The target was a YraN family protein.

Target sequence: MINTVAKGTRKEKACADELEERGYITRKSIRVKYQKVDFFGFDVMALAKDGSHMLFVQVKSNRCDMKTRDAIKKLKLPPSIKKEIWIWKDRKYFIKEYYS

Starting minibinder sequence: MKKKKKKLSKEKVKILKQLIIIIFVFFIKDATDEEIELLKKFLSKISGYSPEDIEEVRDEIIKEGGIDDEDLKKLELLLKAVDEFAQ

A model of the two together, with the target as the first chain:
Amino acid sequence: MINTVAKGTRKEKACADELEERGYITRKSIRVKYQKVDFFGFDVMALAKDGSHMLFVQVKSNRCDMKTRDAIKKLKLPPSIKKEIWIWKDRKYFIKEYYS
Amino acid sequence: MKKKKKKLSKEKVKILKQLIIIIFVFFIKDATDEEIELLKKFLSKISGYSPEDIEEVRDEIIKEGGIDDEDLKKLELLLKAVDEFAQ
């Protein structure tokens, strides 16, 4: 049980850390419970330090199904919000998909 | 038909509400003054919402409760930034 929580936190931390290295301010959703808010499955949010855009990222382990991909494609957000899916492979690297 | 246009407006308001709440929940409670200014700059690039849309989102967030006066001030600043169309 403890290892399961740590594993989920590890991939989200890896995503947030990579984005912060690129100059983003990041937040992770696991610290938030707000019953009426639909987070659309996003796990990590990033704000560009020049304020020009945000990234909303879903972080998946090993694979991402088509239902998830279809849902993110249909989600209409303002153009300044970029939608992404990062797939954590072999606990070592991300495959990144861009849906904006 | 006019039914389709009404549905689209309601969906835009719902999406804006959820977006603002997500930004509010993720950023605003822990945000420094500098980060609030970055959020305002980001939100100023969002357009296509009427003042009525913005007021409806504001009212829904306030009605849900759990927002104190300090957070309400931050919410007002962020929503005002969304309403600006000039670039």

Every structure and effect on binding described here is a presumably reasonable computed guess, and none was measured.

Round 1 tested L38->E/K45->Q in the binder's second helix, where L38 lay against target L47, K49, D50 and G51, and K45 against target S52. When these substitutions were introduced, predicted binding was far looser, and the starting design remained the baseline. No reliable complex emerged. A glutamate between nonpolar L47 and acidic D50 was a plausible cause, although its effect could not be separated from that of Q45.

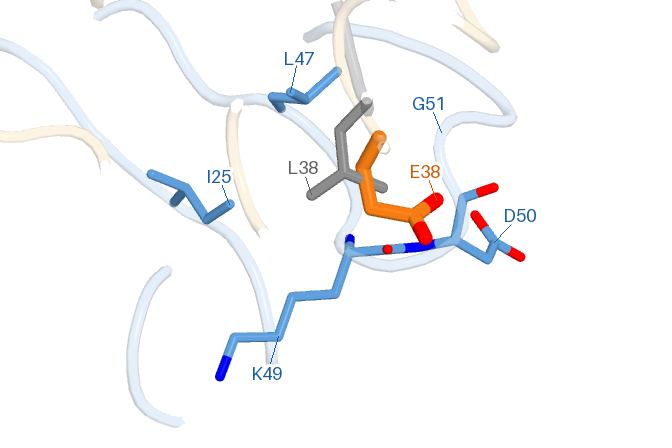
L38->E near target L47, K49 and D50, with the old side chain gray, the new one orange and target residues blue. Throughout, dashed lines are the polar contacts of just the one model drawn; the discussion ignores those that don't recur across predictions.

Round 2 paired I23->V/F42->Y. I23, in the first helix, touched target M54, while F42, in the second, sat among target L47, G51, H53, M54, S80 and I81. With the pair applied, predicted binding went down sharply, and the baseline stood. The binder could not be placed with confidence. Valine may have left a gap, or the tyrosine hydroxyl may have suited a largely nonpolar pocket poorly.

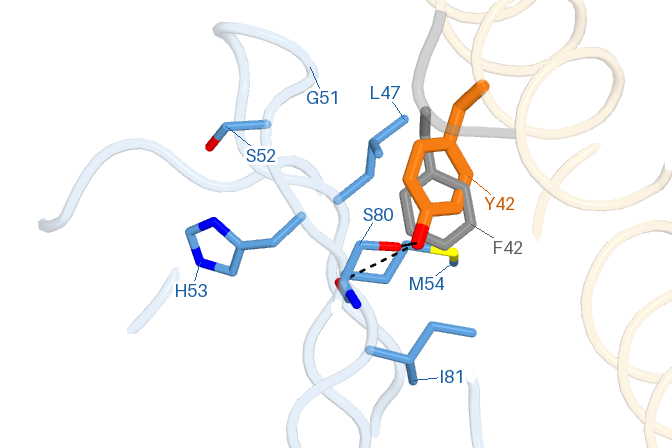
F42->Y among target L47, H53, M54, S80 and I81.

Round 3 brought I22->G/I67->L. I22, in the first helix, rested on target F39, F40 and M45, whereas loop residue I67 had no lasting target contact. This variant was predicted to bind more tightly and became the baseline. G22 only grazed F39 and M45, and L67 stayed off the target. Removing bulk may have let the helix settle better, but the contacts alone did not explain the gain.

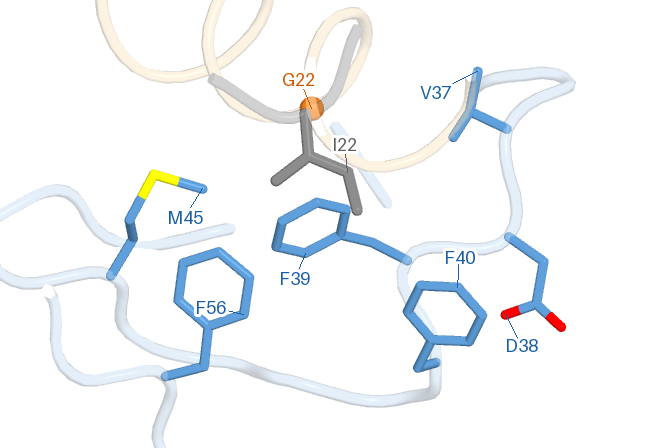
I22->G beside target F39, F40 and M45.

Round 4 placed Q18->W/F26->L in the first helix. Q18 touched target F40, while F26 met target R27, S29, V32, F39 and M45. The predicted effect on binding was severely detrimental, and the pair was dropped. W18 reached target D38 as well as F40, and L26 lost V32 but kept a backbone hydrogen bond to R27. Since leucine preserved most contacts, the bulky tryptophan was perhaps the greater burden.

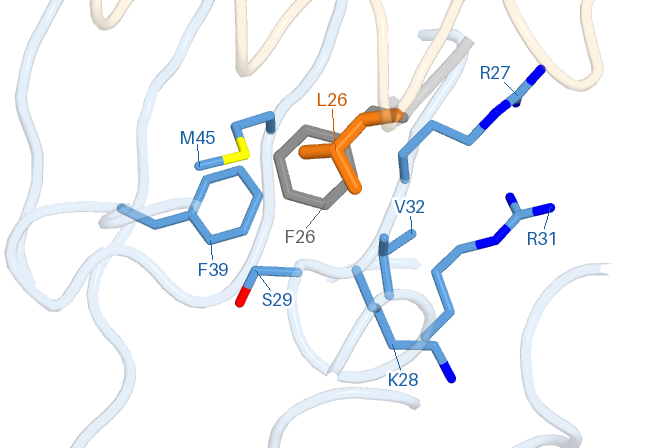
F26->L near target R27, S29, V32, F39 and M45.

Round 5 combined L38->I/D83->K. L38 now lay against target K49 and D50, and D83, in the fourth helix, made no stable target contact. The prediction suggested a more potent binder, and both substitutions entered the baseline. I38 touched target L47 and K49, binder F42 gained packing against target G51, and K83 remained uninvolved. The branched isoleucine may have fitted the nonpolar surface at L47 better, though the charge reversal could also have contributed.

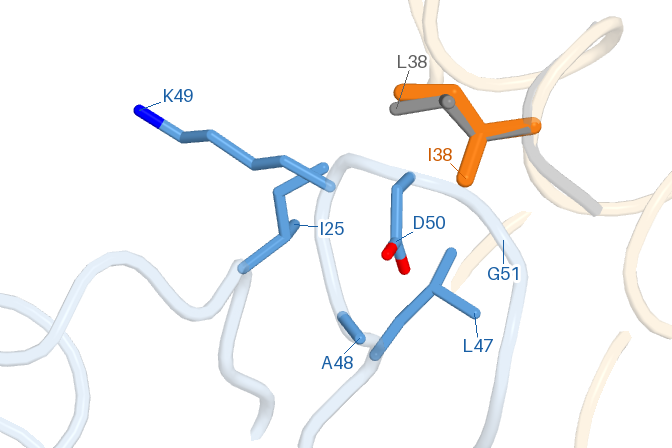
L38->I beside target L47, K49 and D50.

Round 6 introduced A31->I/I61->V. Loop residue A31 brushed target R27, and I61, in the third helix, had no regular partner on the target. So modified, the binder was expected to bind more readily, and it became the baseline. Neither position changed its target contacts, but binder I23 now reached target F56. A small adjustment of the binder's own packing may have been responsible.

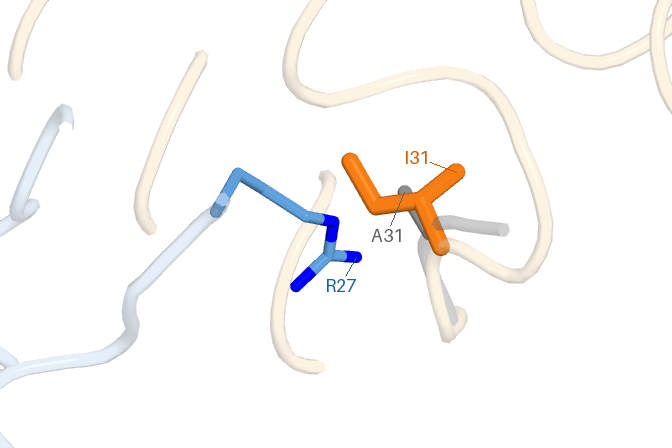
A31->I next to target R27.

Round 7 tried K29->L/F42->Y. Loop residue K29 skimmed target R27, and F42 occupied the pocket around target L47, M54 and I81. Introducing the pair gave much looser predicted binding, so it was discarded. L29 met target K33, while Y42 formed a hydrogen bond to target S80 but lost I81. Binder I23, F27 and K41 also lost interactions, although L67 and D71 gained some. Both tyrosine variants had fared badly, suggesting that the hydroxyl disturbed the ring's seating.

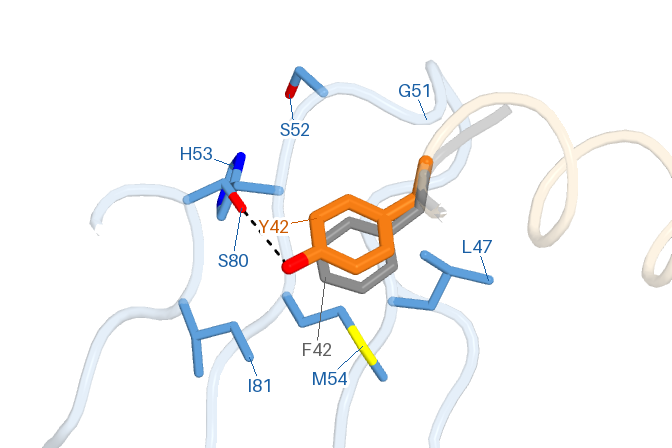
F42->Y with target L47, M54, S80 and I81 around it.

Round 8 examined V25->F/I46->V. V25, in the first helix, had no persistent target contact, and loop residue I46 leaned on target P78. Once these were applied, computed binding fell steeply, and the baseline held. F25 reached target Y34 and V37, and V46 still touched P78, but binder F27 lost its backbone hydrogen bond to target R27. The new ring may have displaced the helix, or the shorter valine may have covered P78 less well.

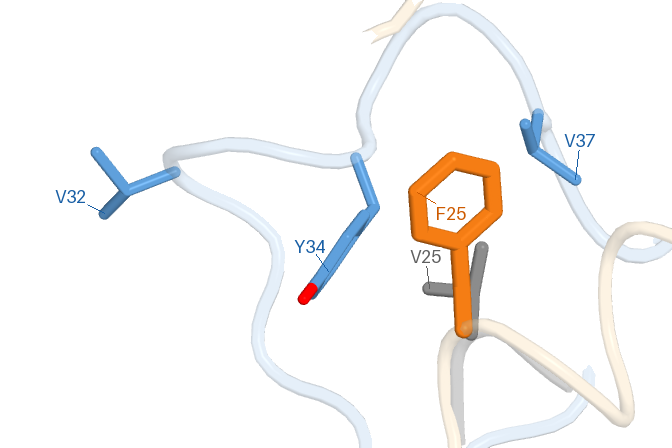
V25->F near target V32, Y34 and V37.

Round 9 made V25->I/G66->D, at first-helix and loop positions that lacked stable target contacts. The variant was predicted to bind much like the baseline and was not kept. I25 grazed target Y34, and D66 formed a salt bridge with target K33. Such charge pairs often add little when water competes for them, which may have applied here.

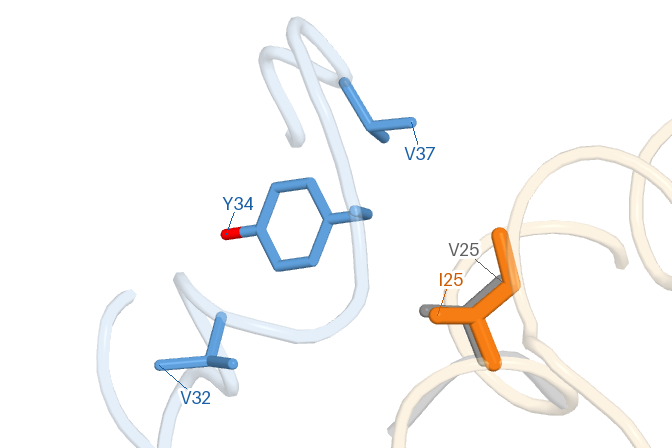
V25->I near target V32, Y34 and V37.

Round 10 tested I21->K/E64->T. I21, in the first helix, no longer held any steady target contact, and E64, in the third, lightly touched target K36 and V37. The modelled effect on binding was neutral, leaving the baseline unchanged. K21 found no partner, and T64 skimmed target V32 and V37. Both positions seemed too peripheral for these substitutions to matter.

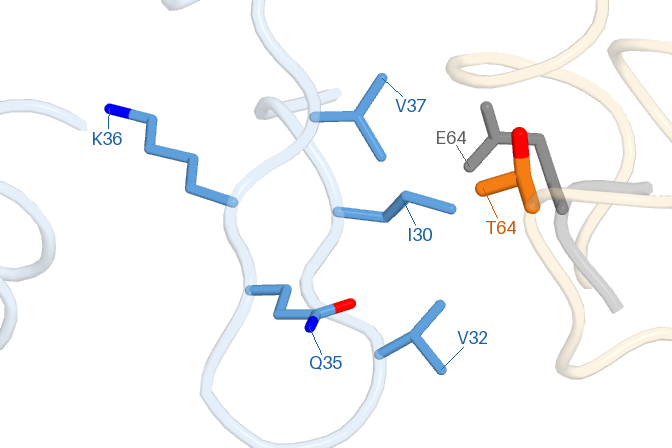
E64->T near target V32, K36 and V37.

Round 11 combined K45->S/E64->T. K45 rested on target S52, and E64 brushed target K36 and V37. The prediction left the binder about equally potent, and the pair was not adopted. S45 made a hydrogen bond to target S80, while T64 had no lasting contact. One modest interaction had apparently replaced another.

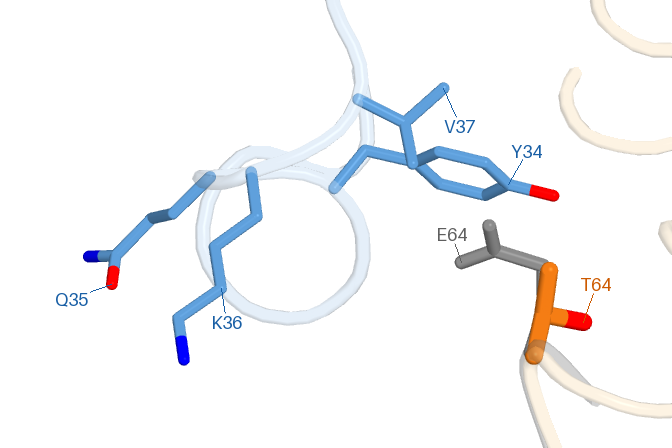
E64->T with target Y34, K36 and V37.

Round 12 brought F26->M/E64->T. F26 now lay across target R27, K28, S29, V44 and M45, with E64 at the fringe by target K36 and V37. Carrying these substitutions, the binder was expected to bind as before, and the baseline stayed. M26 covered similar ground, exchanging V44 for target F39 and making a backbone hydrogen bond to R27, while T64 grazed target Y34 and V37. Flexible, nonpolar methionine seemed an adequate replacement for the ring.

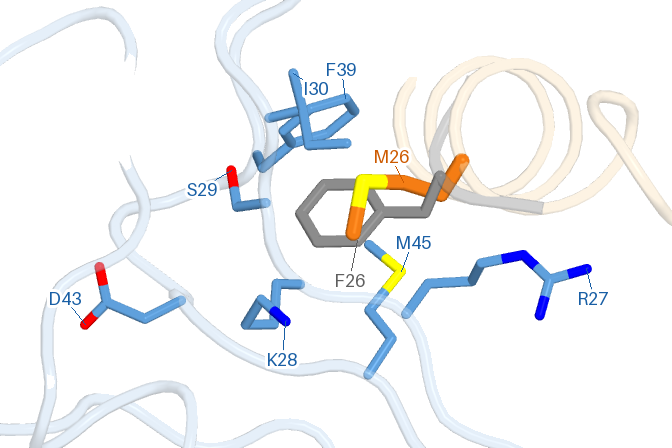
F26->M beside target R27, K28, S29, F39 and M45.

Round 13 paired G22->P/E64->T. G22 lightly touched target F39 and M45, as E64 did target K36 and V37. When the pair was introduced, predicted binding loosened, and it was set aside. P22 pressed on F39, and T64 skimmed target V32 and V37. Contacts were also rearranged at binder F26 and K29, and binder K41 lost its packing on target D50. Since T64 had appeared in several neutral variants, helix distortion by proline was the likelier cause.

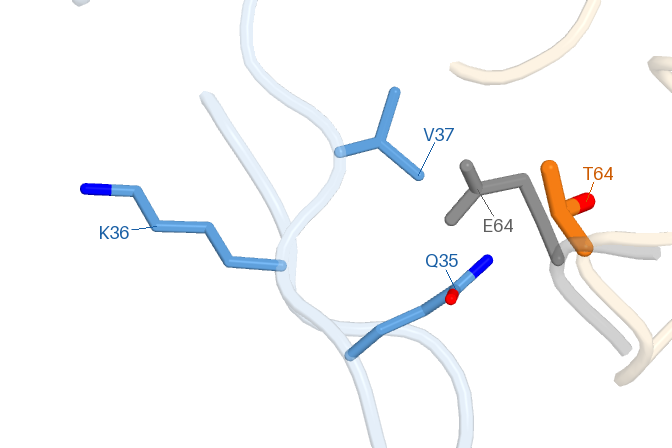
E64->T alongside target Q35, K36 and V37.

Round 14 tried K45->R/E64->P, replacing the lysine against target S52 and the glutamate near target K36 and V37. With both applied, modelled binding went down, and neither was retained. R45 kept S52 and hydrogen-bonded to the backbone of target G51, and P64 met target Y34. Binder L16 gained target P78, but K41 lost its packing on target D50. Strain from a proline in the third helix may have outweighed the additions.

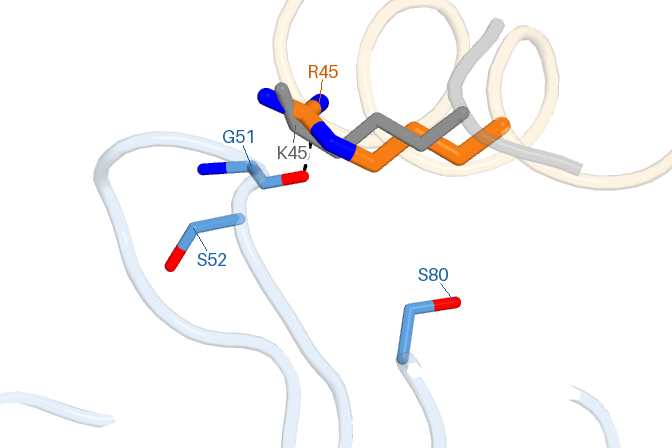
K45->R near target G51, S52 and S80.

Round 15 examined G22->V/I46->A. G22 brushed target F39 and M45, and I46 covered target P78. This variant was predicted to bind far more loosely and was rejected. V22 packed against F39 and M45, but A46 lost P78, and binder K41 and K45 no longer packed against target D50 and S52. Either substitution could have mattered, since every variant that shortened I46 or enlarged G22 had fared worse.

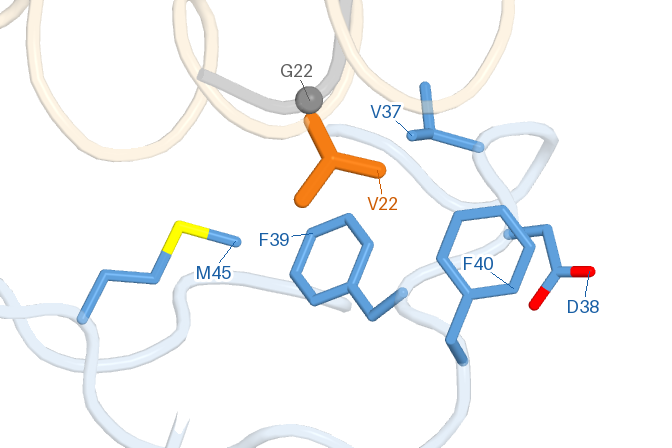
G22->V beside target F39, F40 and M45.

Round 16 introduced F26->A/D30->N. F26 spanned target R27, K28, S29, V44 and M45, and loop residue D30 grazed R27. The predicted effect on binding was neutral, and the baseline remained. A26 packed only on M45 and made a backbone hydrogen bond to R27, while binder F27 lost its own. N30 still grazed R27, and binder V25 and E64 gained target I30 and V32, respectively. The ring appeared dispensable despite its broad footprint, perhaps because these other contacts compensated.

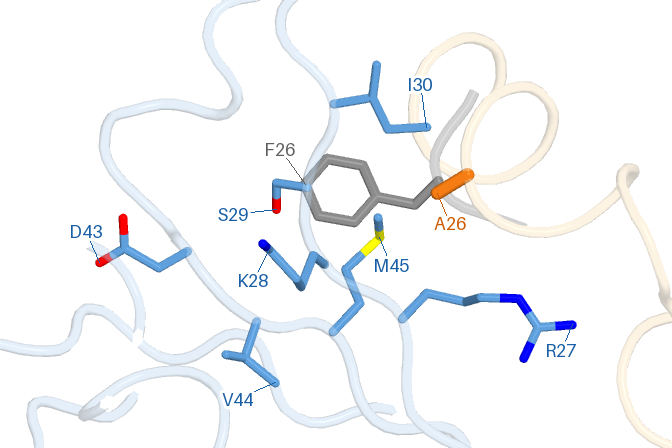
F26->A near target R27, K28, S29, V44 and M45.

Round 17 tested I23->L/E35->P. I23 sat against target M54 and F56, while E35, in the second helix, touched target I25 and formed a salt bridge with target R27. The substitutions were predicted to render the binder far less potent and were not kept. No dependable placement emerged. Proline removed the charge needed for the salt bridge and may have disturbed the helix, while leucine's different shape may have fitted poorly.

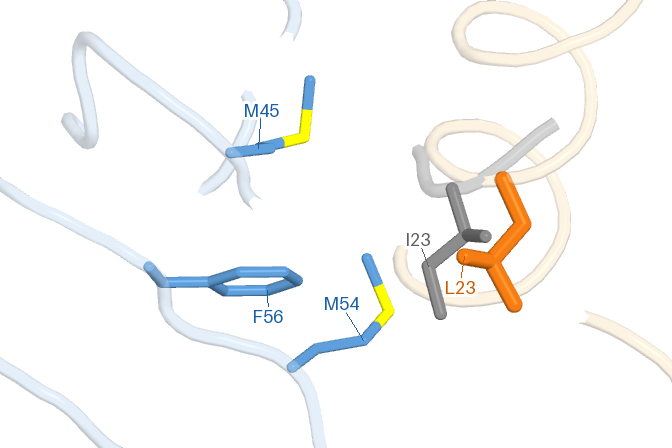
I23->L beside target M45, M54 and F56.

Round 18 made L19->E/L39->N. L19, in the first helix, nestled against target F56, P78 and I81, and L39, in the second, against target L47. So altered, the binder was expected to bind much less readily, and the baseline stood. The binder shifted on the target, with E19 keeping P78 and hydrogen-bonding to target S80, and N39 scarcely reaching L47. Binder I23, F26 and F27 all lost interactions. Polar side chains were probably costly to bury against this hydrophobic surface.

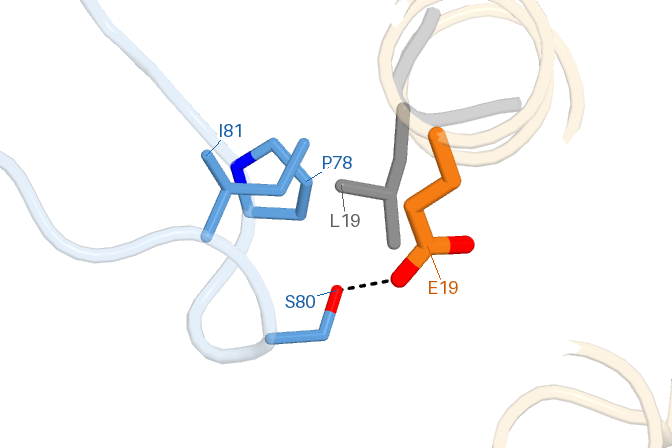
L19->E near target P78, S80 and I81, with the old binder laid onto the new pose.

The best design was the baseline established in round 6, carrying I22->G/A31->I/L38->I/I61->V/I67->L/D83->K. It was predicted to bind far better than the starting design, with a confidently modelled interface.

Final sequence: MKKKKKKLSKEKVKILKQLIIGIFVFFIKDITDEEIEILKKFLSKISGYSPEDIEEVRDEVIKEGGLDDEDLKKLELLLKAVKEFAQ

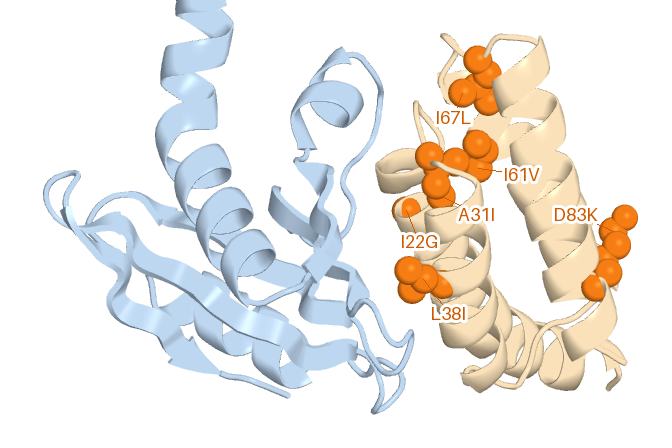
The whole final complex, with the target pale blue, the binder pale orange and side chains that differ from the start as orange spheres.

The predictions favored a binder that laid two helices over the target's hydrophobic surface at M45, L47, M54, F56, P78 and I81. Binder L19, I23, I38, L39 and I46 supplied aliphatic side chains, and F27 and F42 supplied nonpolar rings. Around them, binder E35 paired with target R27, F27 made a backbone hydrogen bond to the same arginine, and K41 bonded to the backbone of target D50. Glycine was the favored choice at binder position 22, while positions 21, 26 and 45 tolerated some variation.

The predictions disfavored variants with polar residues at binder positions 19, 38 and 39, tyrosine at 42, replacements for isoleucine at 23 or 46, large rings at 18 or 25, or prolines within helices. Because substitutions always came in pairs, each of these assignments remained an inference. Overall, preserving the fit of the nonpolar center served predicted binding better than adding contacts at its edge.